# Replacements in a helical minibinder against a PA2169 family protein

The starting design is a 65-residue minibinder modelled with its two helices lying against a PA2169 family four-helix-bundle protein. All structures here are computed, and every verdict on binding comes from a prediction about the interface, not from a measurement.

Target: MATNHEINVEGLNHLVTIANDGEKGYNTAAEQAHNPILKAAFLRMAVERAEFAVELKGLVRLNGGDPDTGGGPVGALHRAWIDIKTALSSDDDKAILNECITGDKAAVNAYETELKDTYLPVEHRAVLERQLKIIKDALFTVESELRQLE

Starting design: MSSSSSSSDDRRDRRDLREIDRMYNEAREVYADEGLSGPQRAALKAFLQALRDERAEIERRRRRR

The predicted pose of the binder on its target:
Amino acid sequence: MATNHEINVEGLNHLVTIANDGEKGYNTAAEQAHNPILKAAFLRMAVERAEFAVELKGLVRLNGGDPDTGGGPVGALHRAWIDIKTALSSDDDKAILNECITGDKAAVNAYETELKDTYLPVEHRAVLERQLKIIKDALFTVESELRQLE
Amino acid sequence: MSSSSSSSDDRRDRRDLREIDRMYNEAREVYADEGLSGPQRAALKAFLQALRDERAEIERRRRRR
Repeated sequence: MATNHEINVEGLNHLVTIANDGEKGYNTAAEQAHNPILKAAFLRMAVERAEFAVELKGLVRLNGGDPDTGGGPVGALHRAWIDIKTALSSDDDKAILNECITGDKAAVNAYETELKDTYLPVEHRAVLERQLKIIKDALFTVESELRQLE
Repeated sequence: MSSSSSSSDDRRDRRDLREIDRMYNEAREVYADEGLSGPQRAALKAFLQALRDERAEIERRRRRR
């Protein structure tokens, strides 16, 4: 049986992986985007995700663990999948926005799962809730941009 | 001894299996696209195989637990 600290560390390290993947995803979107306003927005979102990863690593340490940023073999497969999709995708801003939506929906689900399933102290949970709100705001923004193109 | 850490390992493995299955379904849908080049199709095929291999490795590890 895992202790509460072990469950908390595992959950937080999951979200570190989510944040790192989000940073990669938004940097990739920024590189591909044709619309300079979208490119700037994607770069800001990538920075936000990088900042989330830093905060989450701090929480891992405070909960008695060591940060794990690689995500193991499945993490590596996920990053490879992002690269394959990028190589196959058109440079169409609609396609780019759809991938961002997919990624942010996955991130929302991951944060909601860990908020439900871990035993984090209230102060640490508040960090996750703040990050989740920012992700939901980004998702709303990207969905709005896609609707304008449809 | 696999006592206190095995529930954490199980949570991680279940998550990894869900991620593998999601990527597999996505990649398989793309693989069905008639517009892929030969090199693109080969890359997807290799990726699908890598997902299957990692899924099998996780399942083997779980059975030994």

Arginines early in the binder's first helix meet the target's acidic Glu10 and Glu114. The rest of that helix and the second helix cover a largely nonpolar stretch that includes the target's Val74, Leu77, Trp81, Ile84 and Leu88. Each round makes replacements in the working design, the best binder so far.

## p.Arg11Tyr and p.Glu54Arg

What happens when Arg11, salt-bridged to target Glu10 and Glu114, becomes tyrosine, and Glu54, resting on target Pro73 and Leu77, becomes arginine?

Computed binding is about the same, and the starting design stays. Tyr11 packs against target Ile7, Glu10, Glu114 and Asp117 and hydrogen-bonds to Glu114, perhaps making up for the lost charge. Arg54 keeps the old contacts despite its opposite charge.

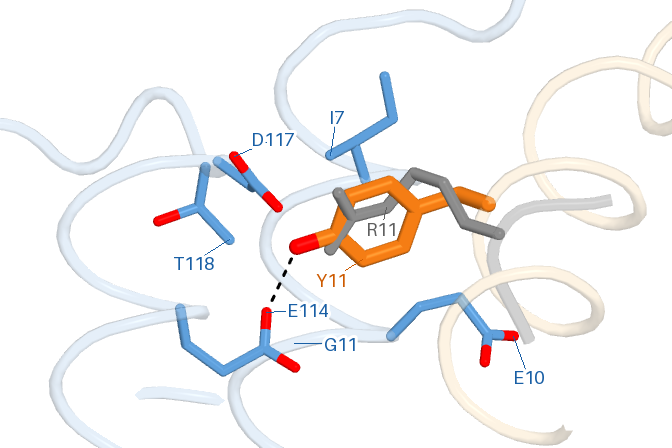
The p.Arg11Tyr site, with the old side chain gray, the new one orange, and target residues including Ile7, Glu10, Glu114 and Asp117 blue. Each close-up shows one of several predicted models, with close polar atoms joined by dashes; the text follows the consensus of the predictions, so the two can differ.

## p.Met1Ser and p.Ser8Ala

Met1 has no steady contact, and Ser8 only grazes target Ala2, Glu6 and Glu10. What do serine and alanine do in their respective places?

The pair is predicted to strengthen binding and enters the working design. The contacts don't explain why: both positions touch the target as little as before, and binder Glu26 loses its salt bridge to target Lys85. Alanine's preference for helices may contribute.

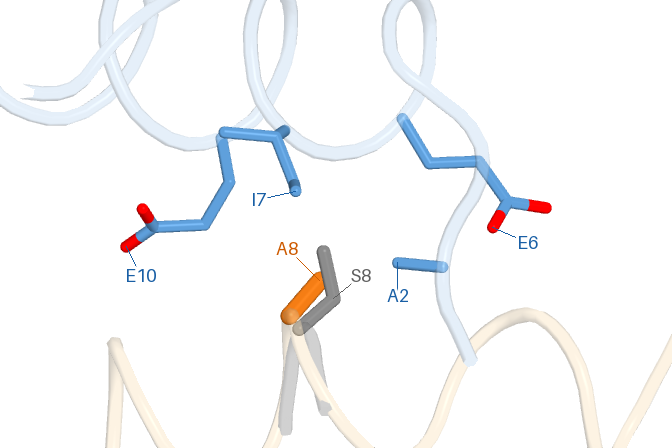
The p.Ser8Ala site beside target Ala2, Glu6, Ile7 and Glu10.

## p.Arg11Leu and p.Arg15Pro

Arg11 touches target Ile7 and pairs with Glu10 and Glu114, while Arg15 pairs with Glu10 and lies against His14. How do leucine and proline fare there?

The modelled interface deteriorates sharply. The binder shifts, Leu11 merely brushes Glu10, and Pro15 keeps only His14. Lost charge pairing and proline's disruption of the helix are both plausible causes.

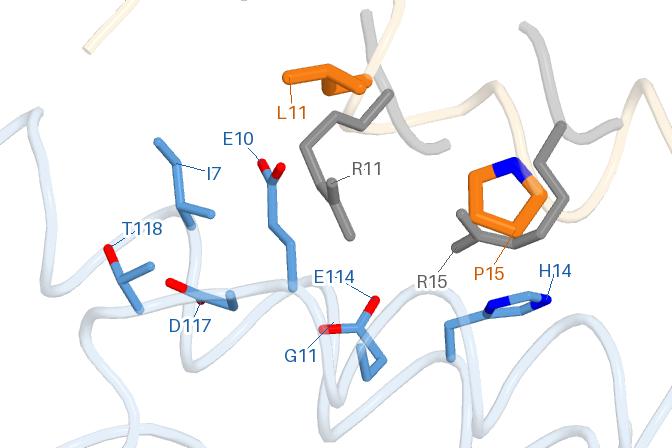
The p.Arg11Leu and p.Arg15Pro sites near target Glu10, His14 and Glu114.

## p.Arg12Lys and p.Arg15Ser

Arg12 packs on target Glu10, and Arg15 contacts both Glu10 and His14. What follows from putting lysine at 12 and serine at 15?

Predicted affinity is far lower. Lys12 just reaches target Gly71, Ser15 scarcely meets Glu10, and binder Arg11 stops packing on Ile7 and Glu10. Lysine preserves the charge, so the short, neutral serine is the likelier cause.

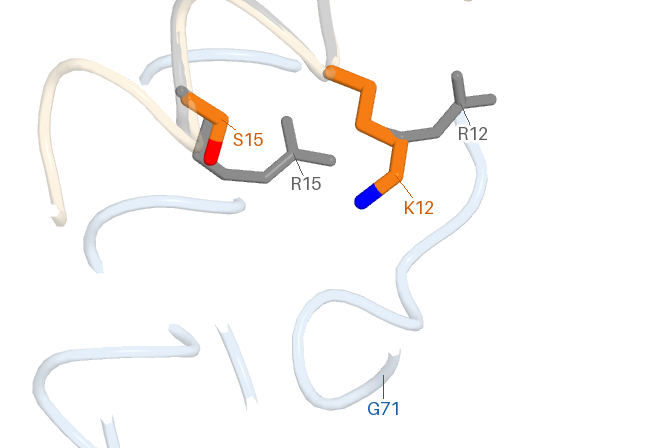
The p.Arg15Ser and p.Arg12Lys sites with target Gly71, the old binder laid onto the new pose.

## p.Asp16Ile and p.Met23Thr

Asp16 sits on target Val74, and Met23 spans target Leu77, His78 and Trp81. How does the design respond to isoleucine at 16 and threonine at 23?

It underperforms badly in silico. Ile16 still meets Val74, but Thr23 reaches only Trp81. Both new side chains branch close to the backbone and may fit these helical sites poorly, though their effects cannot be separated.

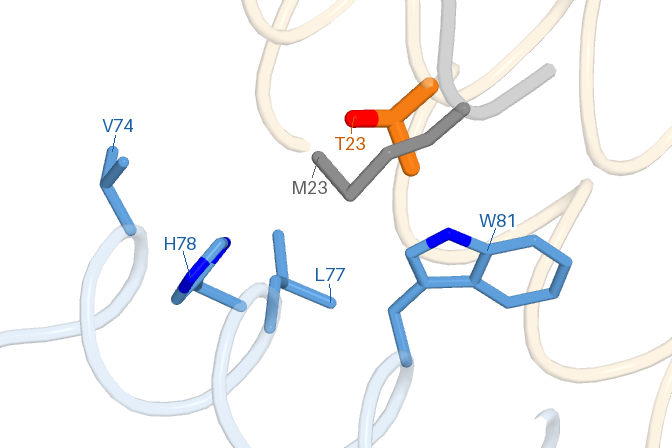
The p.Met23Thr site facing target Val74, Leu77, His78 and Trp81.

## p.Met23Ala and p.Ile58Val

What if Met23, lying across target Leu77, His78 and Trp81, shrinks to alanine, while Ile58, which skims target Val74, becomes valine?

Computed binding hardly moves, and the working design stands. Ala23 only grazes Trp81, and Val58 has no steady contact. Methionine's reach therefore looks dispensable, suggesting that the previous loss owed more to isoleucine or threonine themselves.

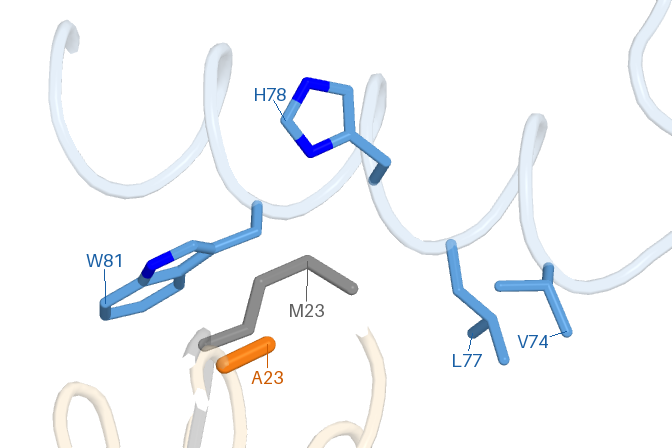
The p.Met23Ala site facing target Val74, Leu77, His78 and Trp81.

## p.Arg11Tyr and p.Arg12Gly

Arg11 engages target Ile7, Glu10 and Glu114, and Arg12 leans on Glu10. What comes of tyrosine at 11 with glycine at 12?

This combination is predicted to weaken binding greatly. Tyr11 now lies on target Val9 and Glu10, Gly12 has no steady partner, and binder Arg15 loses its bridge to Glu10. Since tyrosine was tolerated earlier, suspicion falls on glycine, which removes a side chain and tends to loosen helices.

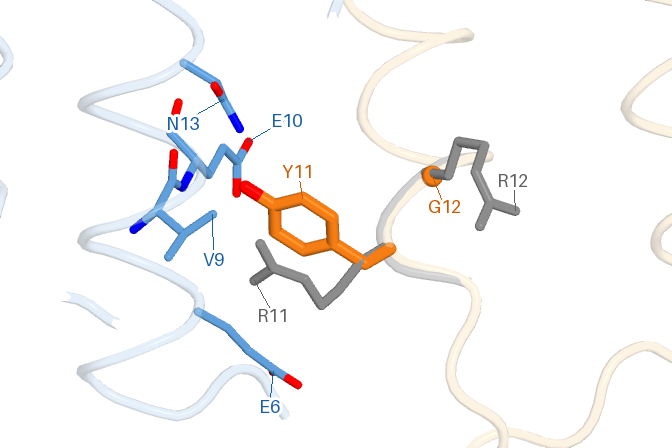
The p.Arg11Tyr and p.Arg12Gly sites near target Val9 and Glu10, the old binder laid onto the new pose.

## p.Arg12Val and p.Phe47Ala

Arg12 rests on target Glu10, and Phe47 on target Leu77, Trp81 and Ile84. What is the effect of valine at 12 and alanine at 47?

Computed binding goes down steeply. Val12 still packs on Glu10, whereas Ala47 makes only a glancing contact with Ile84. A gap over the nonpolar patch is a likely cause, although the charge lost at 12 may also count.

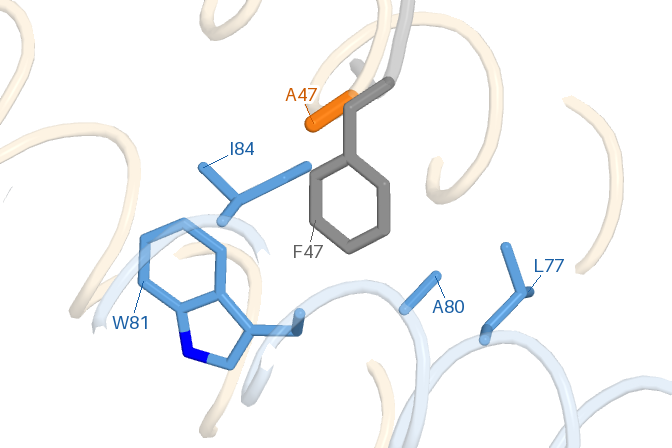
The p.Phe47Ala site over target Leu77, Ala80, Trp81 and Ile84.

## p.Ala50Leu and p.Leu51Lys

Ala50 lightly touches target Leu77, and Leu51 packs against it. How does the design fare with leucine at 50 and lysine at 51?

It falls far behind in silico, and the binder cannot be placed with confidence. There are no reliable new contacts to read. Burying a charge against Leu77 would probably be costly, and the larger Leu50 might add crowding.

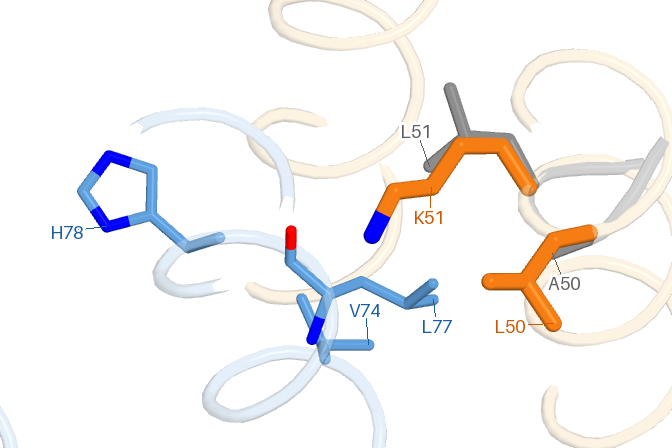
The p.Ala50Leu and p.Leu51Lys sites near target Val74, Leu77 and His78, the variant laid onto the earlier design's pose.

## p.Ala8Asp and p.Arg15Lys

Ala8 brushes target Ala2, Glu6 and Glu10, while Arg15 bridges to Glu10 and touches His14. What do aspartate and lysine bring to these positions?

Predicted affinity is much lower. Asp8 has no steady contact, Lys15 pairs with target Asp68 instead, and binder Arg11 lets go of Ile7 and Glu114. The target's glutamates may repel aspartate, or lysine may be unable to stand in for arginine.

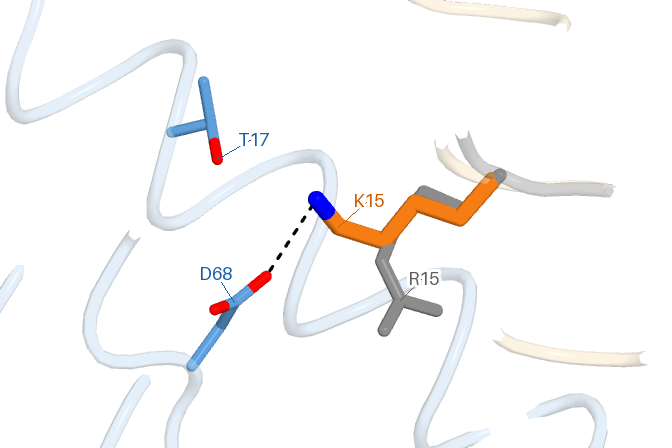
The p.Arg15Lys site with target Thr17 and Asp68, the old binder laid onto the new pose.

## p.Ser4Gly and p.Phe47Leu

Ser4 makes a backbone hydrogen bond with target Ala2, and Phe47 covers target Leu77, Trp81 and Ile84. What happens with glycine at 4 and leucine at 47?

The modelled interface improves, and both replacements are carried forward. Gly4 just skims target Thr3 and Glu6, while Leu47 holds Trp81 and Ile84 without Leu77. Leucine may fit more comfortably than the ring while filling space that alanine could not, but glycine could share the credit.

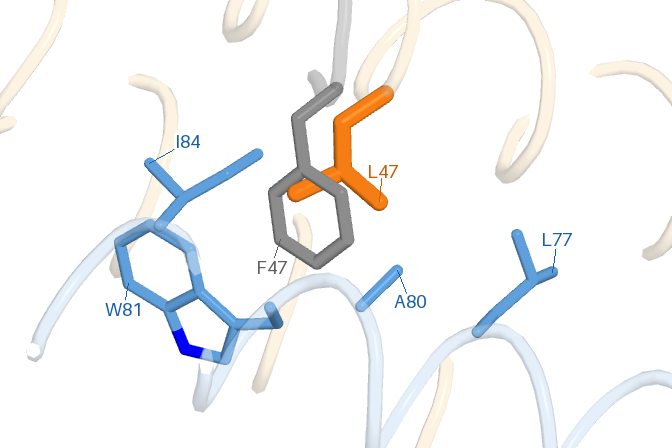
The p.Phe47Leu site over target Leu77, Ala80, Trp81 and Ile84.

## p.Leu47Phe and p.Glu54Arg

Leu47 lies on target Trp81 and Ile84, and Glu54 on target Pro73 and Leu77. What if phenylalanine returns at 47 alongside arginine at 54?

Computed binding goes down. Phe47 regains Leu77 and Arg54 keeps the same partners, but binder Val30 comes off Trp81. Arg54 was tolerated in the first round, so this suggests that leucine suits position 47 better.

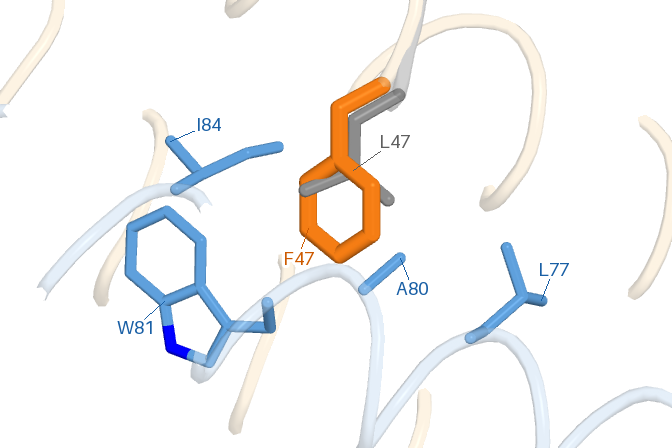
The p.Leu47Phe site over target Leu77, Ala80, Trp81 and Ile84.

## p.Leu51Phe and p.Glu54Leu

Leu51 and Glu54 both meet target Leu77, and Glu54 also touches Pro73. How do phenylalanine at 51 and leucine at 54 compare?

The variant underperforms in silico. Phe51 stays on Leu77 and Leu54 adds target Val74, yet binder Met23 loses Leu77. The extra bulk at 51 may disturb the packing of its neighbours.

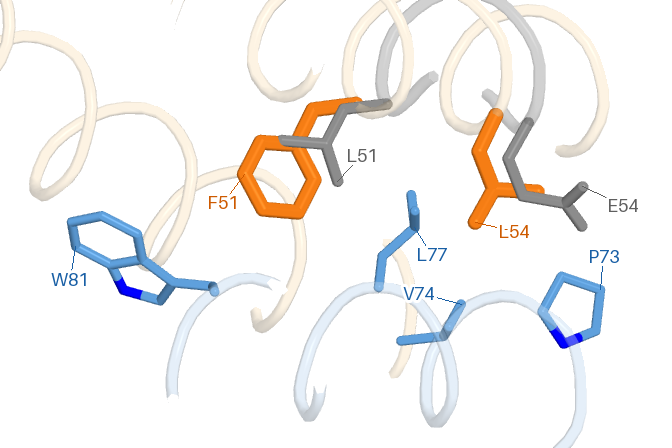
The p.Glu54Leu and p.Leu51Phe sites beside target Pro73, Val74, Leu77 and Trp81.

## p.Met23Leu and p.Ala43Glu

Met23 contacts target Leu77, His78 and Trp81, and Ala43 is only just in reach of target Ile84. What changes with leucine at 23 and glutamate at 43?

Predicted affinity is essentially level, so neither is kept. Leu23 retains His78 and Trp81, and Glu43 packs on Ile84. Position 23 again appears to accept an alternative, and 43 may be exposed enough to carry a charge.

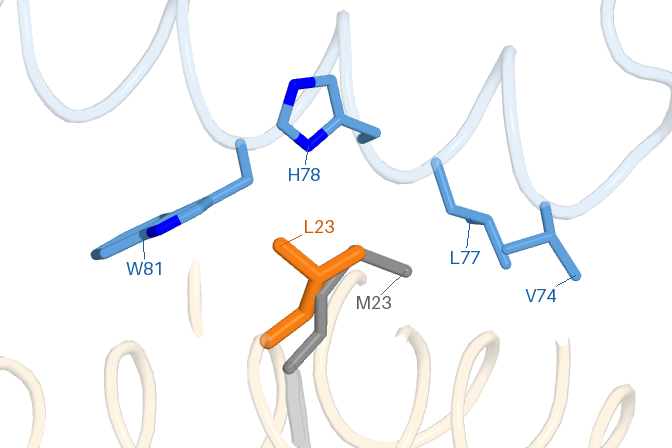
The p.Met23Leu site facing target Val74, Leu77, His78 and Trp81.

## p.Glu19Ala and p.Leu51Lys

What results when Glu19, which sits against target Val74, becomes alanine, and Leu51, which sits against target Leu77, becomes lysine?

The modelled interface deteriorates severely, and no trustworthy binding position emerges. Lys51 has now given this result with different partners, which points to a need for a nonpolar side chain against Leu77. The effect of Ala19 remains unknown.

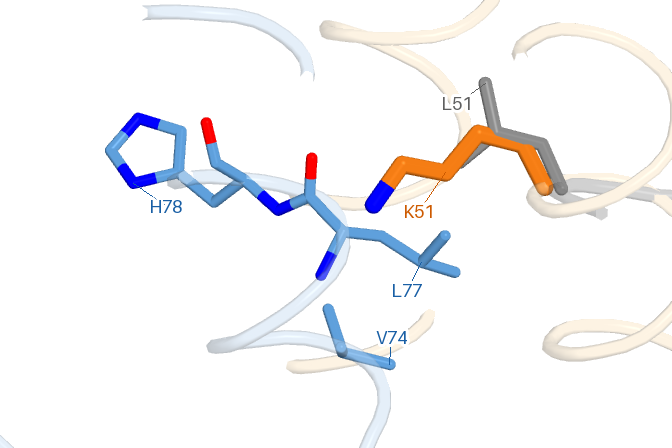
The p.Leu51Lys site near target Val74, Leu77 and His78, the variant laid onto the earlier design's pose.

## p.Arg11Leu and p.Ala27Gly

Arg11 packs on target Ile7 and bridges to Glu10 and Glu114, while Ala27 abuts target Trp81. Where do leucine at 11 and glycine at 27 leave the design?

Computed binding drops a long way. Leu11 touches target Ala2, Glu6, Ile7 and Glu10, but binder Ala8 and Arg12 lose their packing on Glu10, and Gly27 hardly meets Trp81. Leucine cannot bond to Glu114 as arginine and tyrosine can, which may matter, as may glycine's flexibility.

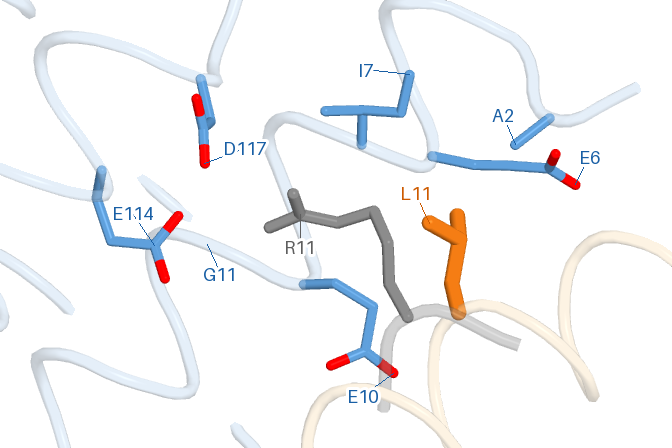
The p.Arg11Leu site among target Ala2, Glu6, Ile7, Glu10 and Glu114.

## p.Ser7Ile and p.Arg12Lys

Ser7 grazes target Thr3 and Ile7, and Arg12 lies on target Glu10. What do isoleucine at 7 and lysine at 12 do?

Predicted affinity is higher, and both join the working design. The binder's Ile7 packs against the target's Ile7, while Lys12 stays on Glu10. The added nonpolar contact is the likelier source of the gain. Lysine's acceptability here also supports the idea that Ser15 caused the earlier loss.

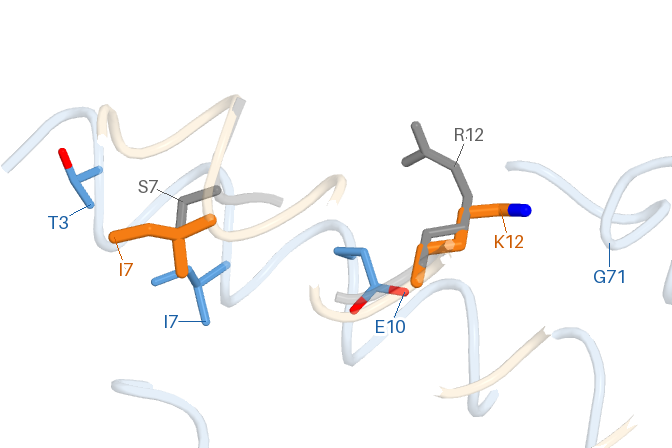
The p.Ser7Ile and p.Arg12Lys sites near target Thr3, Ile7, Glu10 and Gly71.

## p.Ala43Lys and p.Leu51Phe

Ala43 now packs on target Ile84, and Leu51 on target Leu77. How do lysine and phenylalanine perform in their places?

They are predicted to weaken binding. Lys43 keeps Ile84 and Phe51 reaches both Leu77 and Trp81, but binder Met23 again loses Leu77. The repeat suggests that the ring is too bulky here, though Lys43 may contribute.

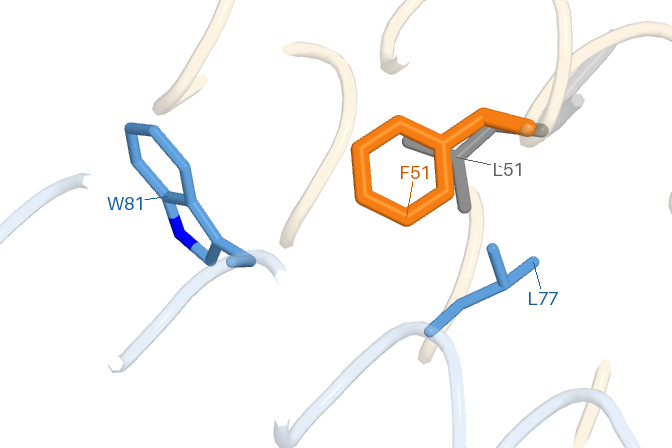
The p.Leu51Phe site against target Leu77 and Trp81.

## The resulting design

The best design carries p.Met1Ser, p.Ser4Gly, p.Ser7Ile, p.Ser8Ala, p.Arg12Lys and p.Phe47Leu. It far outperforms the starting design in silico, and its interface is modelled with confidence.

Final design: SSSGSSIADDRKDRRDLREIDRMYNEAREVYADEGLSGPQRAALKALLQALRDERAEIERRRRRR

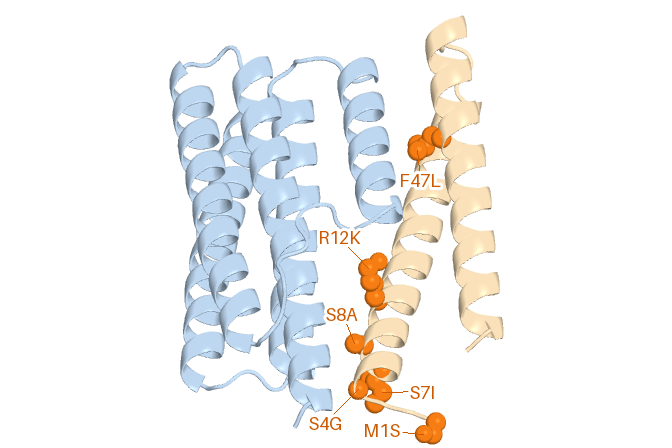
The whole final complex, with the target pale blue, the binder pale orange, and side chains that differ from the start as orange spheres.

## What this target wants from a binder

At the target's acidic patch around Glu10 and Glu114, the predictions favor arginines at binder positions 11 and 15, with arginine or lysine at 12. Tyrosine can be tolerated at 11, but every variant that replaced Arg15 had much lower predicted affinity. Nearby, they favor isoleucine at 7 against the target's Ile7 and a small, uncharged residue at 8.

Over the target's Leu77, Trp81 and Ile84, they favor medium-sized nonpolar side chains, especially leucines at binder positions 47 and 51. Binder Glu26, Ala27, Val30 and Leu44 also line Trp81, while Asp16 and Ile20 cover Val74. Positions 23 and 54 allow some variety, and the bridge from binder Glu26 to target Lys85 appears optional.

The predictions disfavor lysine or phenylalanine at 51, alanine at 47, leucine at 11, aspartate at 8, and proline or glycine within the contacting stretch of the first helix. Because replacements came in pairs, these preferences are inferences, firmest where a pattern recurred with different partners.